Fitting a helical minibinder to a DUF1877 protein

How does a small helical protein hold on to a surface that mixes grease with charge? On our target, a DUF1877 domain-containing protein from Chamaesiphon, the site spanned helices, strands and loops, with aromatic rings lying among acidic and basic side chains. A partner had to cover the nonpolar parts without stranding the charges. Every structure and outcome here came from computational prediction, and none was confirmed by experiment.

The target sequence: MLLDMGLDMGYQAIPNCQLLARSRQEPNFGEHLQFFELYLSDSEAELEREREVDEDEEDYQLPIEFVKEACKLIQQYPDLEHRNLHIGRVWDKFYYLLSPGRRNCEEVAESDWVKKAIFGGSPLNETSKTVIDSHIFYLDPSEVNDIEKKLQITSIEMFSAHWNPLAMSQASVYKIHDRESDEYFHYLQEEFQRFKDFYTLVSSHDEGIITCLS

The starting binder, 91 residues long: MLTIKERIRLKMLERKIISLDRELRYSNPDYKSDPEMIETMRLMLEELIKIAKSGSPDEIDSDMDKLLDAVESVLSEEEKEFLKKVKEKQN

The first mutant changed Ile4 to Leu and Lys50 to Glu. Ile4, in the binder's first helix, had packed against the target's Tyr39, Glu50 and Leu62, while Lys50, in its second helix, had no lasting contact. The pair improved predicted affinity and was carried forward. Leu4 lay against the target's His32 and Tyr39 and kept a backbone hydrogen bond to its Glu50. Moving the side chain's branch outward may have suited those rings, but the two mutations were not tested apart.

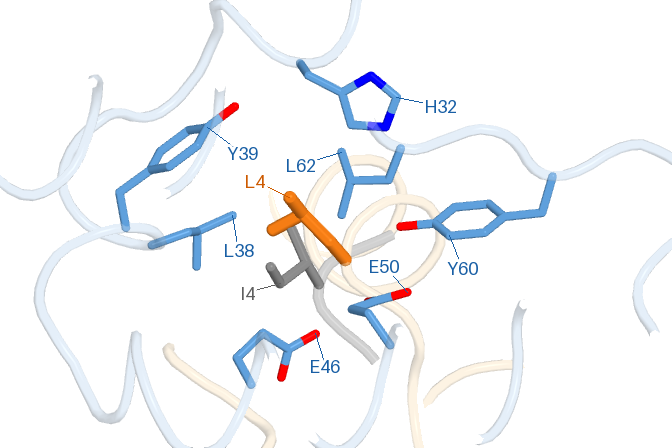
Ile4 to Leu near the target's His32, Tyr39 and Glu50, with the old side chain in gray, the new one in orange and target residues in blue. Each close-up shows one of several predicted models, with close polar atoms joined by dashes; the text counts only contacts that most of the models share.

Next came Ser19 to Val, Ser27 to Gln and Glu47 to Tyr. Ser19 had grazed the target around Gly88, Ser27 had touched its Tyr184, and Glu47 its Met5. The predicted verdict was that binding worsened. Gln27 gained hydrogen bonds, including to the target's Arg89 and Glu180, but the binder shifted, and its Leu13, Met44 and new Tyr47 were all off Met5. Losing that packing may have outweighed the polar gains.

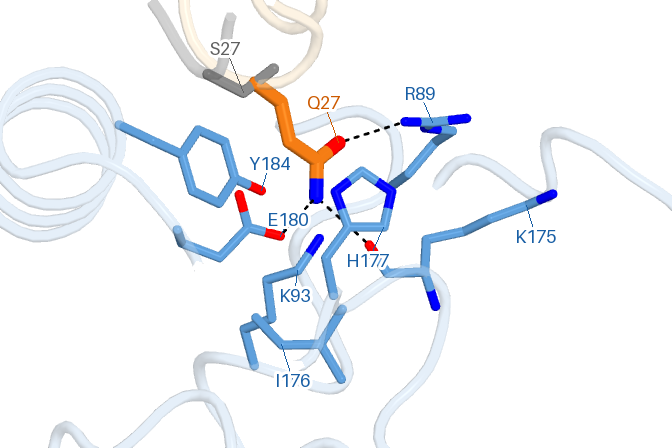
Ser27 to Gln among the target's Arg89, Lys175, Glu180 and Tyr184.

Another mutant changed Lys5 to Leu, Arg15 to Tyr and Lys16 to Tyr. These first-helix residues had formed salt bridges with the target's Glu31, Glu37 and Asp8, respectively. Carrying the mutations, the binder was severely impaired in modelled binding, and no reliable placement emerged. Removing so much positive charge opposite acidic residues was a plausible cause.

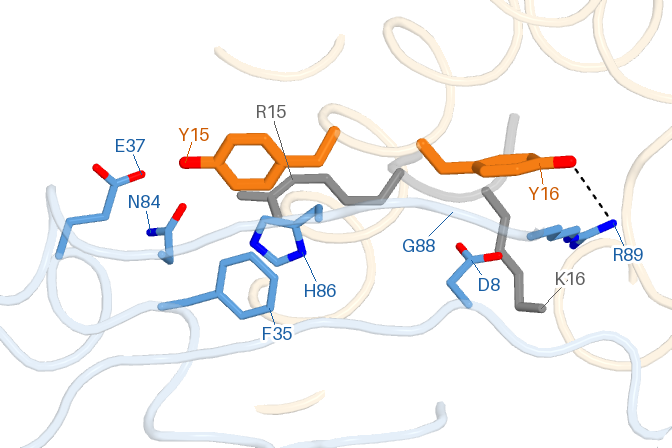
Arg15 to Tyr and Lys16 to Tyr, with the target's Asp8, Phe35, Glu37 and His86.

Then came Arg9 to His, Arg22 to Glu and Leu43 to Phe. Arg9 had brushed the target's Met5, Leu43 had packed on its Leu3 and Met5, and Arg22 had paired with its Glu191, close to its Arg194. The modelled complex appeared much less stable than the best design so far. The binder moved, and His9 and Phe43 held no steady contact. Glu22 hydrogen-bonded to the target's Tyr187, but an acid could not replace the salt bridge, which may have contributed.

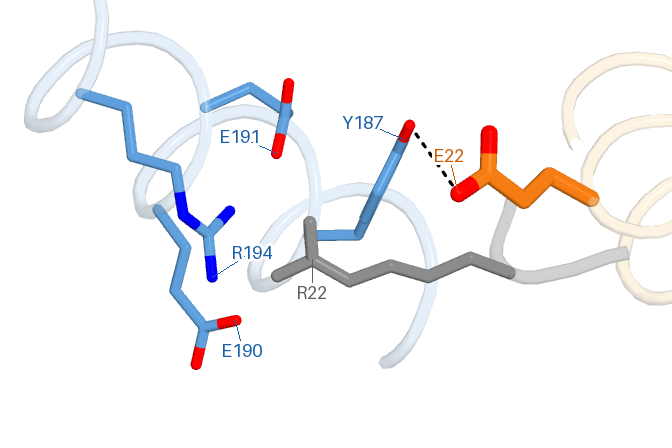
Arg22 to Glu beside the target's Tyr187, Glu191 and Arg194.

The fifth mutant combined Leu4 to Val, Met12 to Gln and Arg22 to Lys. The old side chains had rested on the target's His32 and Tyr39, its Phe35, and its Tyr187 and Glu191, respectively. Its predicted binding was probably indistinguishable from the best design so far, so it was not kept. Gln12 still covered Phe35 and Lys22 preserved the salt bridge, apparently adequate substitutes. Val4 lost both rings, suggesting that this packing was dispensable.

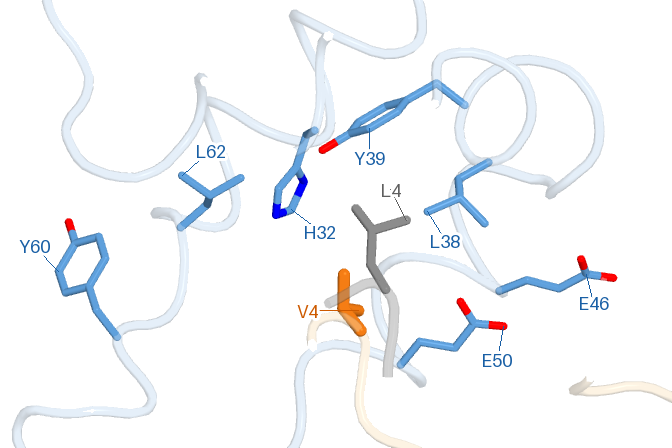
Leu4 to Val near the target's His32, Tyr39 and Glu50.

Arg9 to Phe was then paired with Leu20 to Phe. Arg9 had only skimmed the target's Met5, and Leu20 had leaned on its Arg89. In silico, the pair lowered affinity sharply. Phe20 reached the target's Leu3, Asp4 and Met5 as well, but the binder shifted and its Leu13 and Met44 left Met5. The ring may have crowded that loop, though Phe9 could share the blame.

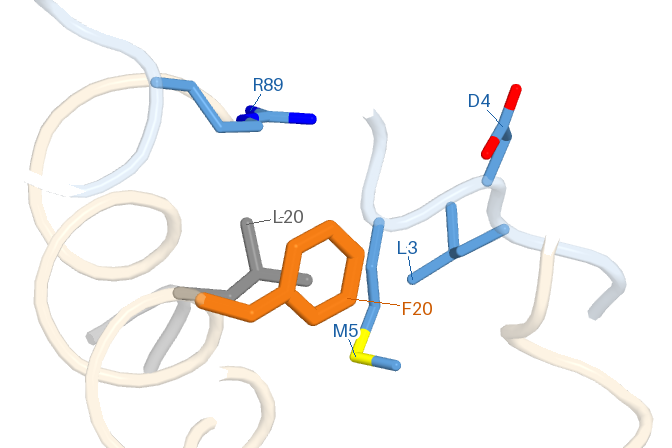
Leu20 to Phe, with the target's Leu3, Asp4, Met5 and Arg89.

The next mutations were Lys11 to Glu and Arg15 to Val. Both old residues had packed on the target's Phe35 and paired with its Glu37. Predicted affinity weakened greatly, leaving no trustworthy arrangement of the complex. Lysine and arginine offer a hydrocarbon stem for a ring and a positive tip for an acid, and this site probably used both.

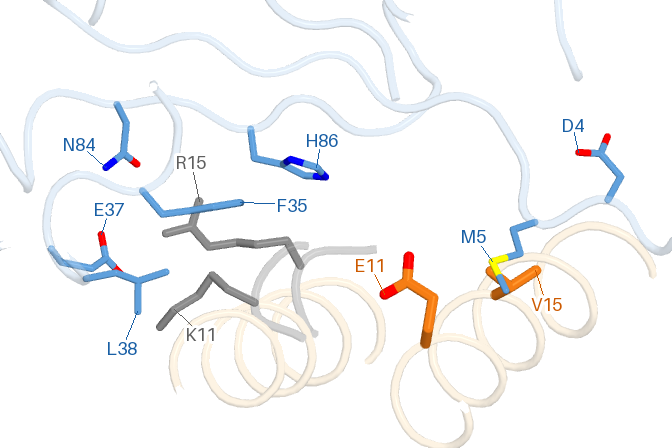
Lys11 to Glu and Arg15 to Val, laid onto the earlier design's pose, near the target's Phe35 and Glu37.

Then Ile8 to Leu came with Arg22 to Phe and Glu23 to Leu. Ile8 had sat against the target's His32, Phe35 and Leu38, Arg22 had paired with its Glu191, and Glu23 had bonded to its Lys93 and Tyr184. Computed binding worsened drastically, and the binder could not be placed with confidence. The loss of neighboring salt bridges seemed a likelier cause than the modest change at position 8.

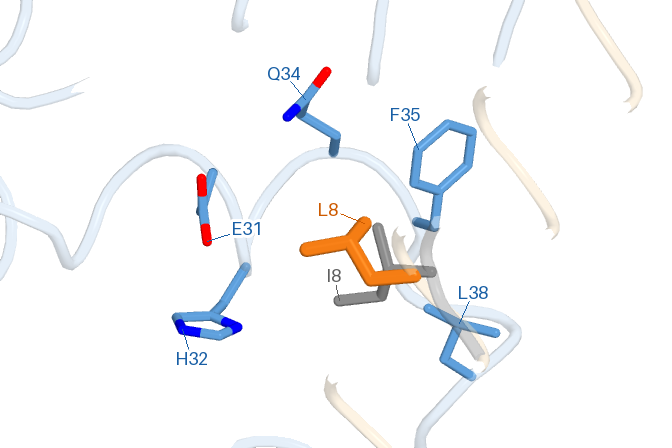
Ile8 to Leu beside the target's His32, Phe35 and Leu38.

The ninth mutant carried Met12 to Lys, Ser19 to Ala and Gln90 to Leu. Met12 had covered the target's Phe35, Ser19 had made only glancing contact, and Gln90, in the fourth helix, nothing persistent. This binder was impaired in predicted binding. Lys12 kept Phe35 and added a salt bridge to the target's Glu31, while the binder's Leu20 left the target's Arg89. These contacts gave no clear explanation.

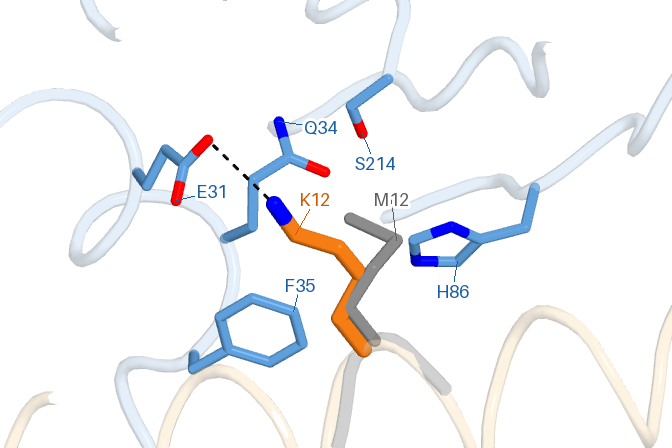
Met12 to Lys near the target's Glu31 and Phe35.

Next were Met37 to Phe and Glu46 to Lys in the second helix, with Ser62 to Leu in a loop. None of the old residues had steadily touched the target. The modelled complex appeared more stable, and this became the best design so far. The new residues made no steady contact either, but the binder's Glu23 and Glu36 gained salt bridges to the target's Arg89. The mutations may have subtly repositioned the helices, and none could be credited alone.

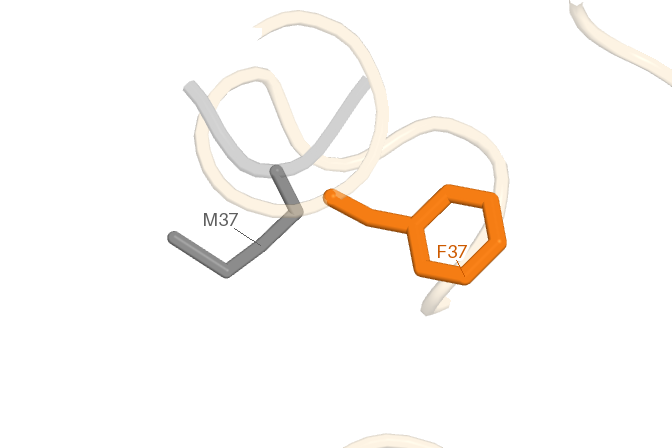
Met37 to Phe, with no target residue near enough to draw.

On that background came Glu47 to Asn and Glu59 to Arg. Glu47 had packed on the target's Met5, and Glu59 had sat in a loop without lasting contact. The mutant was predicted to be far looser. Asn47 lost Met5, the binder shifted, and salt bridges to the target's Asp8 and, from the binder's Glu36, to Arg89 broke. As Tyr47 had also lost Met5, glutamate may have helped seat the second helix.

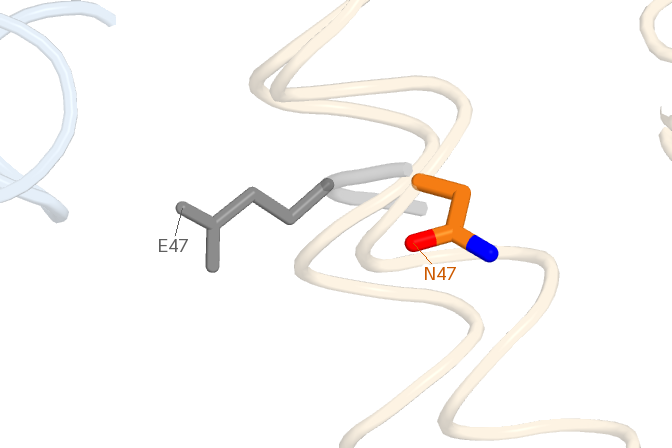
Glu47 to Asn, with the old binder laid onto the new pose and no target residue within drawing range.

The twelfth mutant changed Ser27 to Phe, Thr40 to Ile and Ile49 to His. Ser27 had skirted the target's Tyr184, Thr40 had packed on its Met5, and Ile49 had no stable contact. In silico, the set lowered affinity. Phe27 settled on Tyr184, but Ile40 only grazed Met5, and the binder's Glu36 let go of the target's Arg89. A loosened second helix may have cost more than the ring supplied.

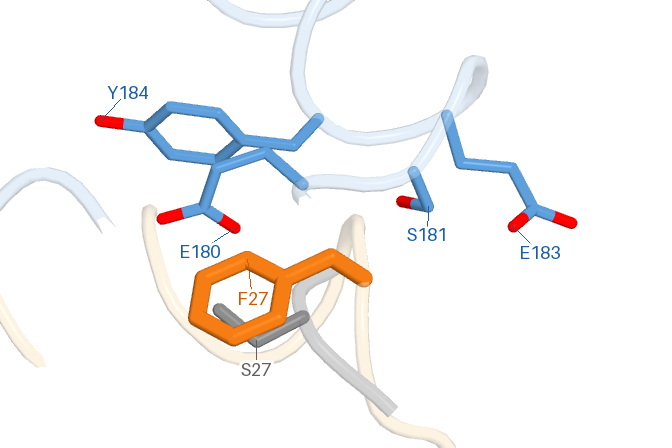
Ser27 to Phe near the target's Glu180, Ser181 and Tyr184.

Then came Ile8 to Val and Met44 to Leu. Ile8 had nestled against the target's His32, Phe35 and Leu38, and Met44 against its Met5. The pair left predicted affinity about as it was and was set aside. Both replacements kept those partners, so similar aliphatic side chains apparently sufficed.

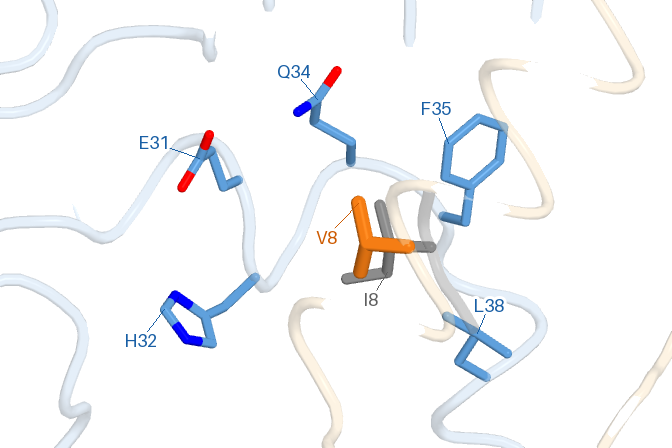
Ile8 to Val among the target's Glu31, His32, Phe35 and Leu38.

Ile8 to Tyr followed, with Ser19 to Asn and Glu23 to Ile. Ile8 had the same partners as before, Ser19 was marginal, and Glu23 had bonded to the target's Arg89, Lys93 and Tyr184. The computed verdict was much worse binding. Tyr8 retained only the target's Phe35, and Ile23 still packed on its tyrosines but formed no polar bonds. An oversized ring and the missing acid could both have contributed.

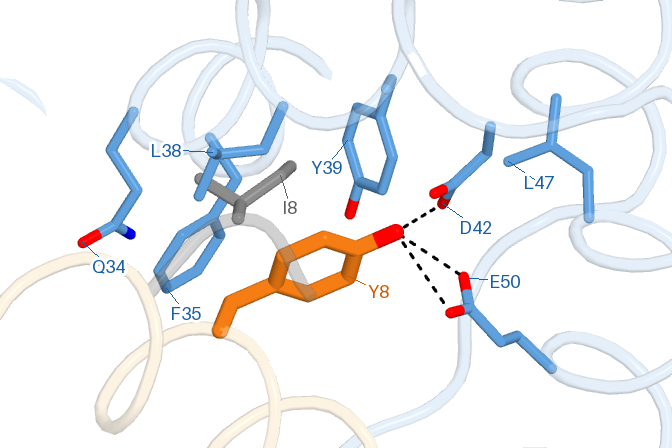
Ile8 to Tyr near the target's Phe35, Leu38 and Tyr39.

Another mutant combined Ser19 to Ala, Glu39 to Tyr and Leu43 to Glu. Ser19 had brushed the target's strands, Glu39 had touched its Leu3, and Leu43 its Leu3, Asp4 and Met5. The binder was essentially unchanged in predicted binding, and the mutations were not retained. Tyr39 and Glu43 still reached Leu3, and Glu43 kept Met5, suggesting that contact mattered more than exact chemistry there.

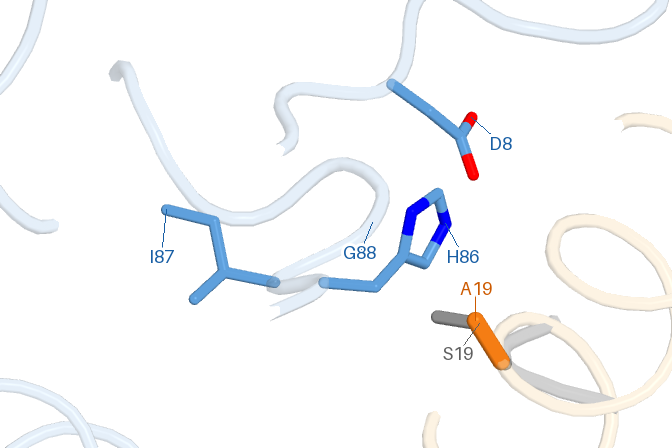
Ser19 to Ala facing the target's Asp8, His86, Ile87 and Gly88.

Then came Lys11 to Leu, Glu39 to Asp and Met44 to Phe. Lys11 had packed on the target's Phe35 and Leu38 and paired with its Glu37, while Glu39 and Met44 had touched its Leu3 and Met5, respectively. The modelled complex appeared far less stable. Leu11 kept the nonpolar packing without the salt bridge, Asp39 and Phe44 lost their contacts, and the binder's Lys16 parted from the target's Asp8. Losses on both helices probably added up.

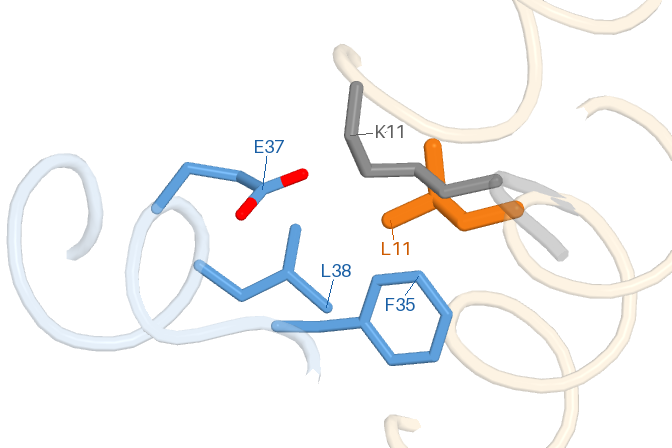
Lys11 to Leu beside the target's Phe35, Glu37 and Leu38.

The overall best was the tenth mutant, carrying Ile4 to Leu, Met37 to Phe, Glu46 to Lys, Lys50 to Glu and Ser62 to Leu. Its interface was modelled with confidence, and it was predicted to bind far better than the starting design.

Its sequence: MLTLKERIRLKMLERKIISLDRELRYSNPDYKSDPEFIETMRLMLKELIEIAKSGSPDEIDLDMDKLLDAVESVLSEEEKEFLKKVKEKQN

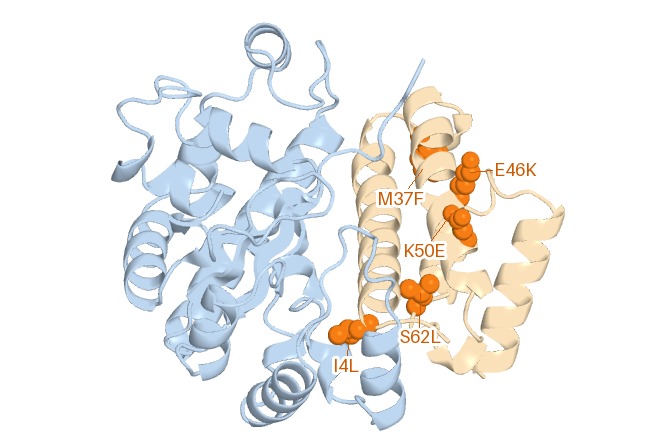
The final complex, with the target in pale blue, the binder in pale orange and side chains that differ from the start as orange spheres.

So what did this target want? With the caution that mutations always came in groups, the predictions favored a first helix that matched its charges. That meant the binder's Lys11 and Arg15 over the target's Phe35 near Glu37, Lys16 facing Asp8, arginine or lysine at position 22 for Glu191, and Glu23 for Arg89, Lys93 and Tyr184. Modest aliphatic side chains suited binder positions 4, 8 and 20, while Tyr26, never varied, lay on the target's Tyr184 and Tyr187.

On the second helix, the predictions favored Thr40, methionine or leucine at 44, and Glu47 around the target's Met5, with the binder's Glu36 reaching the target's Arg89. They argued against trading the paired charges for nonpolar groups, putting rings at binder positions 8, 20 or 44, and gaining contacts elsewhere at the expense of the fit around the target's Met5.